# Substitutions in a nanobody directed at a Cellulomonas MmcQ/YjbR family protein

The target was an MmcQ/YjbR family DNA-binding protein from Cellulomonas.

Target sequence: MATWEDVAAAVTALPDTAEPTPRRWTAHGRGLVWERPLRRSDHEALGPDAWPGEIVCVRTPDLDAKDALLASAPDVWFTTPHFHGYPAVLARLERLDADEAAEVVTDGWLSLVPRRTARAWLDAHPEVAPG

Starting nanobody (VHH), numbered sequentially rather than by an antibody scheme: QVQLAESGGGLVQPGGSLRLSCSASGGFAMLKVAGWYRQAPGKQRELVASITLMLFEDTNYADSVKGRFTISRDNVEKRVYLEMNNLKPEDTAVYYCNARRFKTEYWGQGTQVTVSS

Predicted starting complex, target first:
């Protein structure tokens, strides 16, 4: 399904982004999407559900968007107590569709960049926001 | 998959008002645009009103309803509304809720609105 190259491509397609450290990307200097391996407390919380593969964390626009993703495909999207109340969601990268990865990264990016930047991008992409 | 459900249709006299409501399974949080379309017998389905569901709540209206209809979103109730005022016989149609997530479109089953004396 998705690879780290797919994630990188999704971010590179968006302005005002950077990769300050490997597999950690920012939008307007704020964390957008990053590799997030499970920690001991995550393993304790998830038990047999702990994913042994690659895990990506993506900033969501708000907690409602996070909850919608979690509900839409629980075999892909998950969260942990560490992320309670924080607008970010985890995905099992090998189960994530590359097109969906790009869409969710874009949603996060729109919420992190200045309003003028988001408006300009939406104006240039009528397939997302018809003008 | 997102399932849309409309409510609020019915029979009303000319000059009357109705409010249509649309709900989405899982809410509207991942949807980018919502709108209302209508189809009268023997006519093509037409856009009535649309609203963007992102950072900017831009609205758009068909010329025939501008000034009489208002589309809105309620994040608490997780609904999209169409407030229809000063209804006319030509507004008689089946009204459909529509929503989009990037390339994917979703449609409701429709609700009948009849404006007749």
């Amino acid at each position: 399904m998705a690879t780290w190259e797919d994630v990188a491509a999704a971010v590179t397609a968006l302005p005002d982004t950077a990769e300050p450290t490997p597999r950690r990307w920012t939008a307007h200097g704020r964390g957008l999407v990053w590799e997030r391996p499970l920690r001991r407390s995550d393993h304790e919380a998830l038990g047999p559900d702990a994913w042994p593969g690659e895990i990506v964390c993506v900033r969501t626009p708000d907690l409602d968007a996070k909850d919608a993703l979690l509900a839409s495909a629980p075999d892909v999207w998950f969260t942990t107590p560490h992320f309670h109340g924080y607008p970010a969601v985890l995905a099992r990268l090998e189960r994530l569709d590359a097109d969906e990865a790009a869409e969710v990264v874009t949603d996060g990016w729109l919420s992190l960049v200045p309003r003028r930047t988001a408006r300009a991008w939406l104006d240039a992409h009528p397939e997302v926001a018809p003008g | 998959q997102v399932q849309l459900a409309e409510s609020g249709g019915g029979l009303v006299q000319p000059g009357g008002s109705l409010r249509l409501s649309c709900s989405a399974s899982g809410g509207f949080a991942m949807l980018k645009v919502a709108g209302w379309y209508r189809q009268a017998p023997g006519k093509q389905r037409e856009l009535v009103a649309s609203i963007t569901l992102m950072l900017f709540e831009d609205t758009n209206y068909a010329d025939s309803v501008k000034g009489r209809f208002t589309i809105s979103r309620d994040n608490v109730e997780k609904r999209v509304y169409l407030e229809m005022n000063n209804l006319k016989p030509e507004d008689t149609a089946v009204y459909y809720c529509n929503a989009r997530r990037f390339k994917t479109e979703y449609w409701g089953q429709g609700t009948q609105v009849t404006v007749s004396s």

All structures were computer models, and effects on binding were predicted from them rather than measured.

## F56L and K103P

The first mutant, combining F56L in CDR2 with K103P in CDR3, scored far below the starting design. Binder Phe56 had rested against Arg115, Ala118, Arg119 and Leu122 on a target helix, whereas Lys103 only grazed target Asp99. The mutant could not be placed reliably, so lost aromatic packing and a proline-distorted loop both remained possible causes.

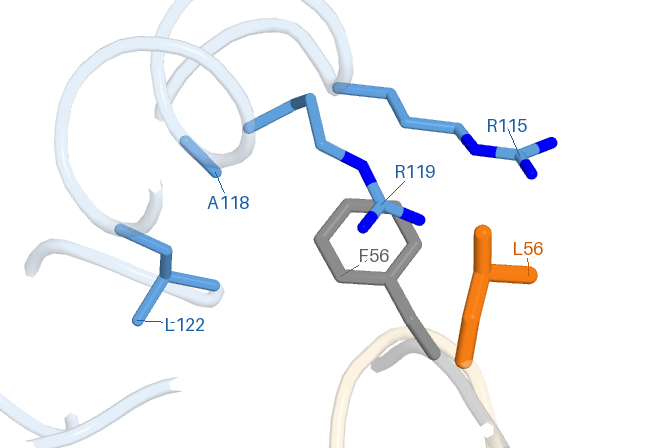
F56L, with the old side chain in gray, the new one in orange, and target Arg115, Ala118, Arg119 and Leu122 in blue. Dashes in these pictures mark polar contacts in a single prediction; the text counts only contacts that most of the models share.

## L55I and F56W

Together, the CDR2 substitutions L55I and F56W gave a predicted loss. Ile55 kept a faint contact with target Leu110 but not Ala118. Trp56 retained target Ala118, Arg119 and Leu122 while losing Arg115, and binder Met54 came away from target Ala129. The larger ring may have shifted the loop, although its effect was not isolated.

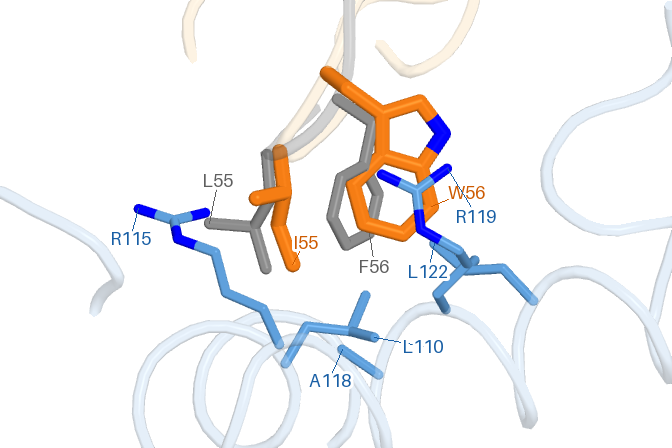
L55I and F56W beside target Leu110, Arg115, Ala118, Arg119 and Leu122.

## G26A and F102W

With G26A in CDR1 and F102W in CDR3, computed binding was essentially unchanged, and the starting design was retained. Position 26 still brushed target Ala68. Trp102 kept the packing against target Glu103 and Val128, extended it to Thr106, Asp107, Leu110 and Trp121, and hydrogen-bonded to Asp107. Binder Thr52 replaced Arg100 against target Pro130. The contacts did not explain why this broader footprint brought no advantage.

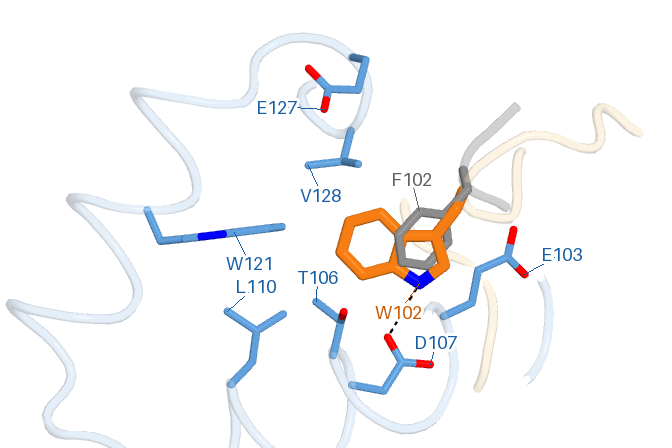
F102W among target Glu103, Thr106, Asp107, Leu110, Trp121 and Val128.

## R100N and R101F

The CDR3 pair R100N and R101F was computed to be unfavorable. Binder Arg100 had lain against target Pro130, and Arg101 had formed a salt bridge with target Glu103. No dependable pose emerged, but removing positive charge plausibly made the loop a poorer match for this acidic surface.

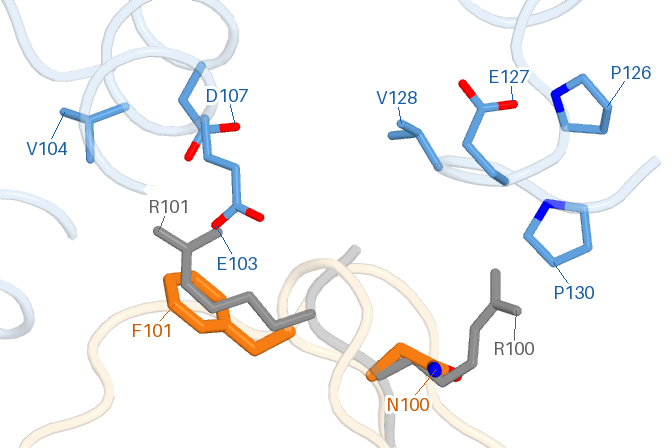
R100N and R101F laid onto the earlier design's pose, near target Glu103, Asp107, Glu127 and Pro130.

## F56V and R100L

Computed binding went down with F56V in CDR2 and R100L in CDR3. Leu100 preserved the contact with target Pro130, but Val56 only skimmed target Arg115, and the salt bridge from binder Asp58 to target Arg119 disappeared. Valine was probably too short to cover the helix, though the charge lost at position 100 could also have mattered.

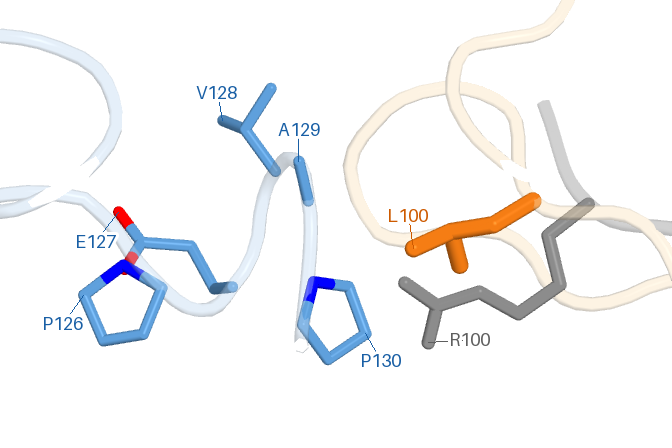
R100L beside the target loop from Pro126 to Pro130.

## A29W and F56E

A29W in CDR1 with F56E in CDR2 was predicted to destabilize the complex. Binder Ala29 had sat against target Asp64, where tryptophan might have been too bulky. Glutamate at 56 complemented the nearby target arginines in charge but offered little nonpolar surface for Ala118 and Leu122. The mutant's placement was too uncertain to check either explanation.

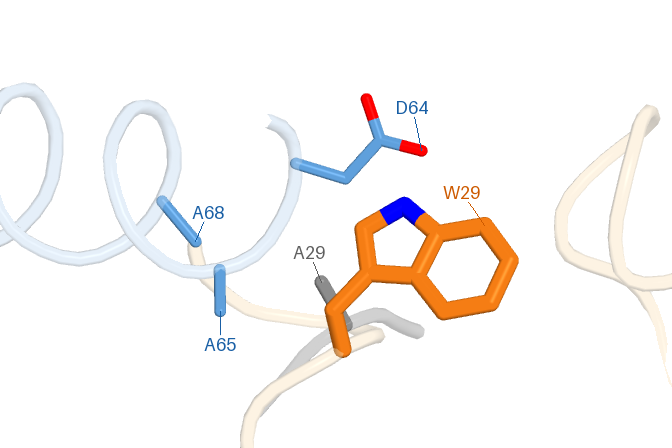
A29W near target Asp64, Ala65 and Ala68.

## F56I and R101Y

The mutant carrying F56I in CDR2 and R101Y in CDR3 scored below the running best, still the starting design. It lacked both the ring that had covered the target helix and the charge that had paired with target Glu103. Either loss could have been responsible, and the new contacts could not be assigned with confidence.

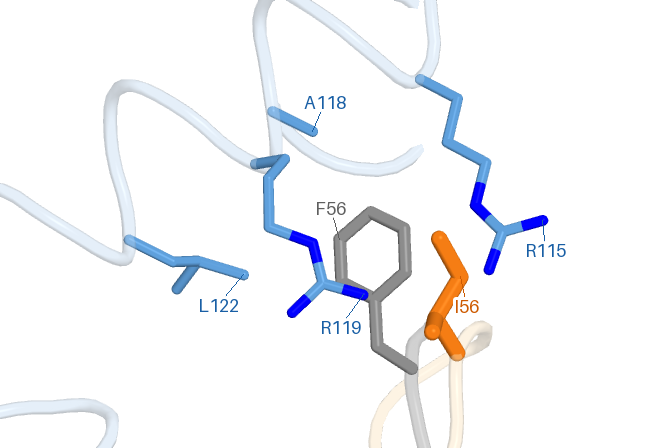
F56I laid onto the earlier design's pose, with target Arg115, Ala118, Arg119 and Leu122.

## A29G and K32H

The CDR1 substitutions A29G and K32H produced a large predicted gain, and both were carried forward. Binder Lys32 had formed a salt bridge with target Asp107. His32 instead hydrogen-bonded to that aspartate and to the backbone of target Val128, against which it also packed. Gly29 made only light contact with target Asp64, Ala65 and Ala68, and binder Met30 lost its packing against Ala65.

Histidine, a compact ring with two nitrogens, appeared well suited to linking the target's helix and C-terminal loop. Glycine may also have let CDR1 settle differently, so neither substitution could be credited alone.

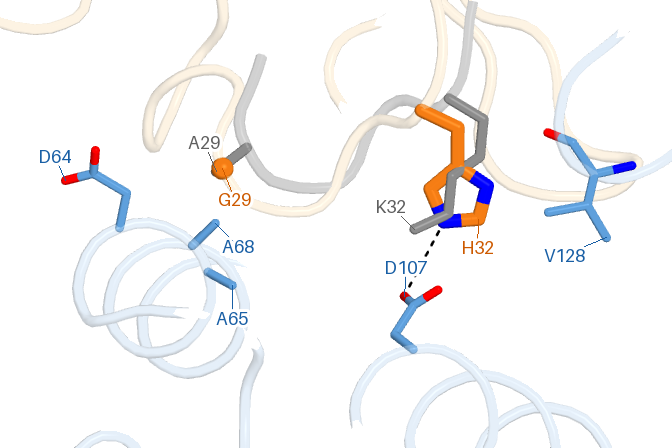
A29G and K32H with target Asp64, Ala65, Ala68, Asp107 and Val128.

## V33L and L55A

Adding V33L in CDR1 and L55A in CDR2 to the new running best was computed to be unfavorable. Leu33 packed against target Pro130, which valine had only grazed, but binder Arg100 lost its hydrogen bond to the target Val128 backbone. Binder Leu55 had by now packed against target Leu110 and made a backbone hydrogen bond to Arg115, whereas Ala55 scarcely reached Leu110. Reduced hydrophobic burial at 55 and crowding at 33 were both plausible costs.

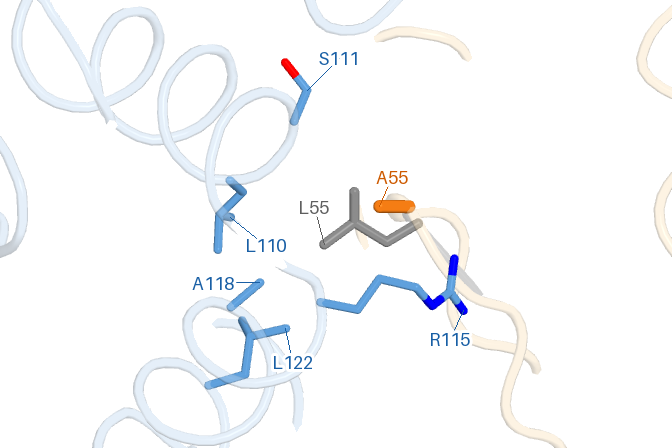
L55A near target Leu110, Ser111, Arg115, Ala118 and Leu122.

## M54I and F102Y

Computed binding went up with M54I in CDR2 and F102Y in CDR3, and this mutant became the running best. Tyr102 preserved the phenylalanine's packing against target Glu103, Thr106, Asp107 and Val128, while adding hydrogen bonds to Asp107 and the Glu103 backbone. Ile54 exchanged methionine's packing against target Leu122 and Val128 for glancing contacts with Asp107, Leu110 and Ala129. The contacts suggested a benefit from the tyrosine hydroxyl, but neither substitution was tested alone.

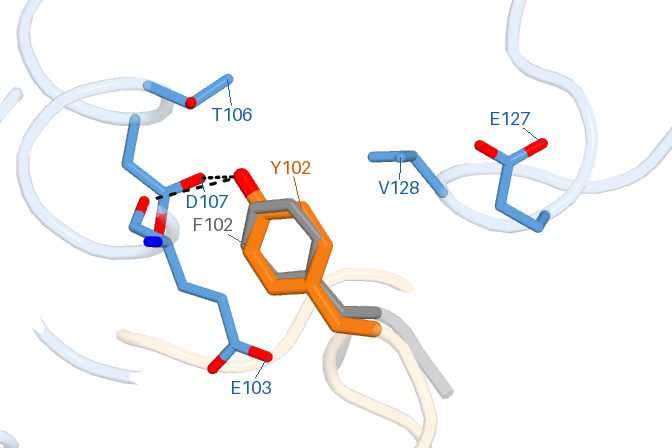
F102Y among target Glu103, Thr106, Asp107, Glu127 and Val128.

## H32E and I54L

H32E in CDR1 with I54L in CDR2 caused a large predicted loss. Binder His32 had engaged target Asp107 and Val128, whereas Ile54 had made only marginal contacts. Repulsion between glutamate and Asp107 was therefore a reasonable suspicion, although the mutant yielded no trustworthy binding geometry.

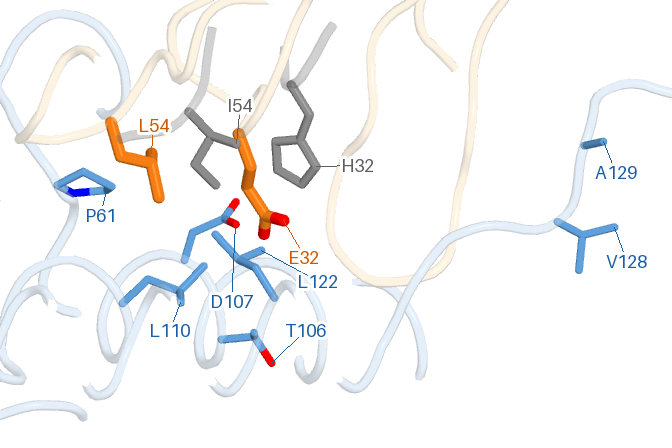
H32E and I54L with target Asp107, Leu110, Leu122, Val128 and Ala129.

## L55D and F56D

The CDR2 pair L55D and F56D scored below the running best. Asp55 formed a salt bridge with target Arg119 and still touched Leu122, Asp56 paired with target Arg115, and binder Arg101 gained a bridge to target Glu103. However, the leucine's packing against target Leu110 and the phenylalanine's against Arg119 and Leu122 were gone. Ion pairs, which carry a cost in shedding water, apparently could not replace that nonpolar contact.

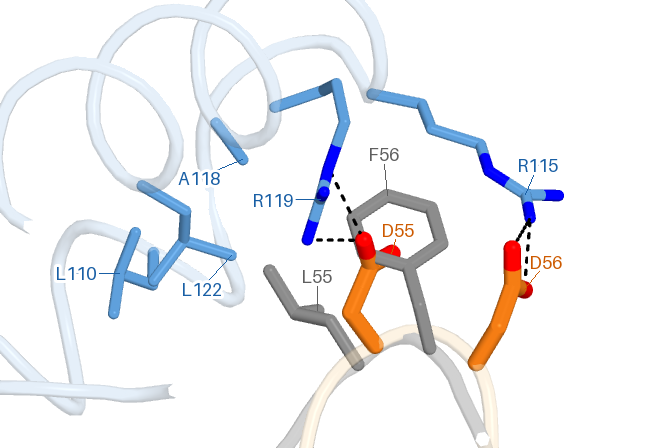
L55D and F56D beside target Leu110, Arg115, Arg119 and Leu122.

## M30I

M30I in CDR1 scored about level with the running best and was not retained. Ile30 kept target Ala68 and Leu69 while trading Ser72 for Ala65. Elsewhere, CDR2 packing shifted, and binder Arg101 switched its salt bridge from target Asp107 to Glu100. The patch seemed to accept either hydrophobic side chain.

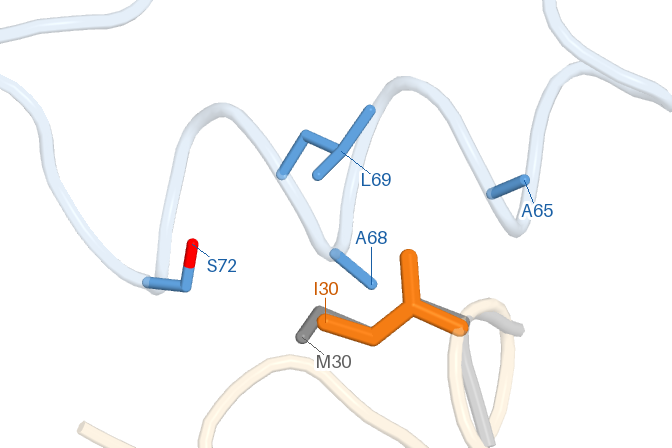
M30I against target Ala65, Ala68, Leu69 and Ser72.

## Y102H

On its own, Y102H in CDR3 was predicted to destabilize the complex. His102 kept the hydrogen bonds to target Asp107 and the Glu103 backbone but no longer packed against Asp107. Binder Arg101 also left Asp107 for target Glu100, a switch that had been tolerated with M30I. This suggested that the larger ring's packing mattered alongside its hydrogen bonds.

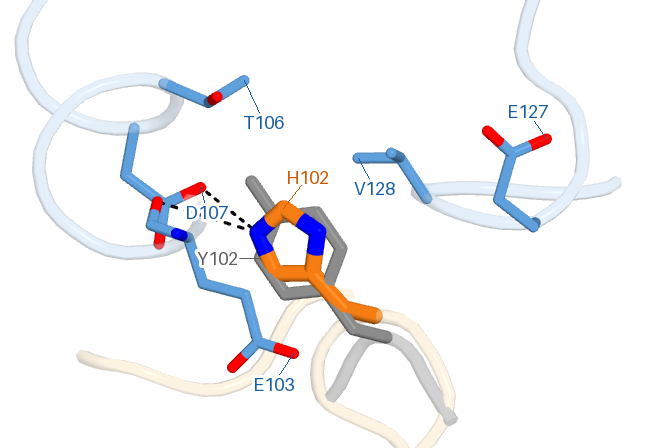
Y102H among target Glu103, Thr106, Asp107 and Val128.

## H32V and L55Y

With H32V in CDR1 and L55Y in CDR2, computed binding went down sharply. Val32 still touched target Val128 but could not reproduce histidine's hydrogen bonds, and binder Tyr102 lost its bond to the target Glu103 backbone. Tyr55 left target Leu122 and spread across Leu110, Ser111, Arg115 and Ala118, while binder Ile54 and Arg101 gained contacts. The missing hydrogen bonds may have outweighed these additions, or the bulky tyrosine may have displaced the binder.

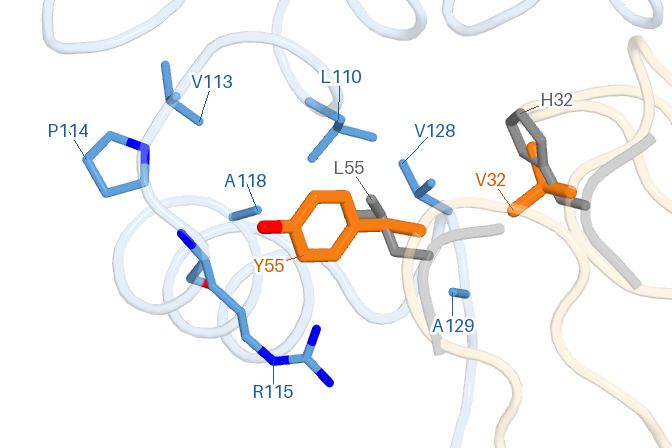
H32V and L55Y with target Leu110, Arg115, Ala118, Val128 and Ala129.

## L55I

L55I alone in CDR2 was computed to be favorable and was kept. Ile55 packed against target Leu110 and Ser111, where leucine had contacted Leu110 and Leu122. Its binder neighbors also gained packing, Ile54 against target Asp107 and Phe56 against target Ala118, so the β-branched side chain may have seated the loop more closely. The earlier predicted loss involving L55I could thus have reflected the accompanying F56W or the different background.

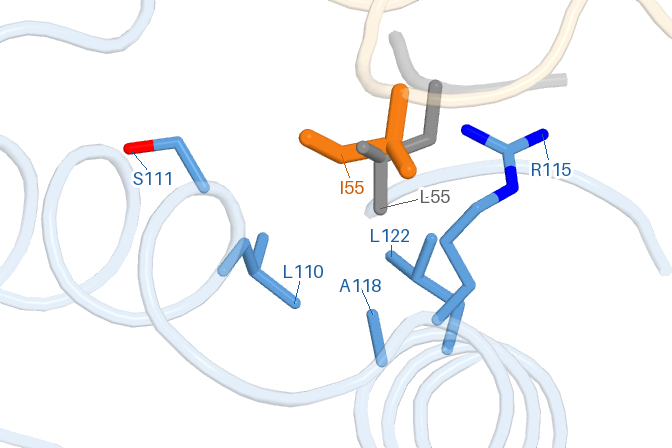
L55I beside target Leu110, Ser111, Arg115, Ala118 and Leu122.

## The resulting design

The best design overall carried A29G, K32H, M54I, L55I and F102Y. It scored far above the starting nanobody, and its interface was modelled with confidence.

Final sequence: QVQLAESGGGLVQPGGSLRLSCSASGGFGMLHVAGWYRQAPGKQRELVASITLIIFEDTNYADSVKGRFTISRDNVEKRVYLEMNNLKPEDTAVYYCNARRYKTEYWGQGTQVTVSS

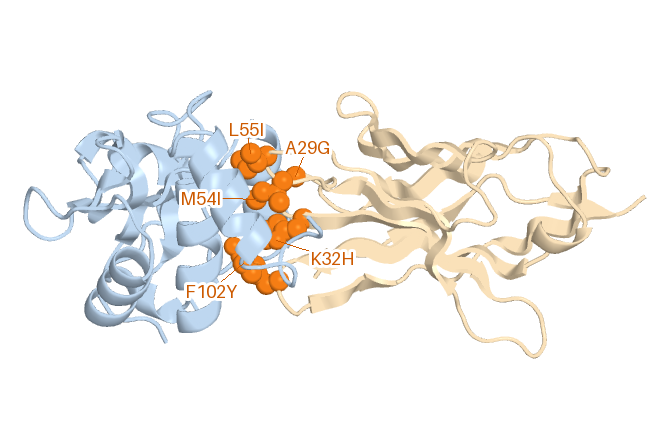
The final complex, with the target in pale blue, the binder in pale orange, and side chains that differ from the start as orange spheres.

## What the target favored in a binder

The predictions favored hydrogen-bonding rings around target Asp107 and Val128. Binder His32 and Tyr102, which arrived with Gly29 and Ile54 respectively, each bonded to the aspartate and packed against the valine. Two binder arginines supported them, Arg101 pairing with target Asp107 and Arg100 bonding to the target Glu127 backbone.

Along the target surface from Leu110 to Leu122, the models preferred a hydrophobic CDR2, with isoleucines at 54 and 55 and phenylalanine at 56, flanked by binder Asp58 bridging to target Arg119. In CDR1, methionine or isoleucine at 30 covered target Ala68 and Leu69, and Val33 met target Ala129 and Pro130.

The predictions argued against histidine at 102. On the less direct evidence of paired substitutions, they also disfavored replacing Phe56 or the CDR3 arginines, placing glutamate or valine at 32, and placing alanine, aspartate or tyrosine at 55. Extra bulk or salt bridges did not reliably raise computed binding, and the favored designs added hydrogen bonds near target Asp107 while keeping the hydrophobic face of CDR2.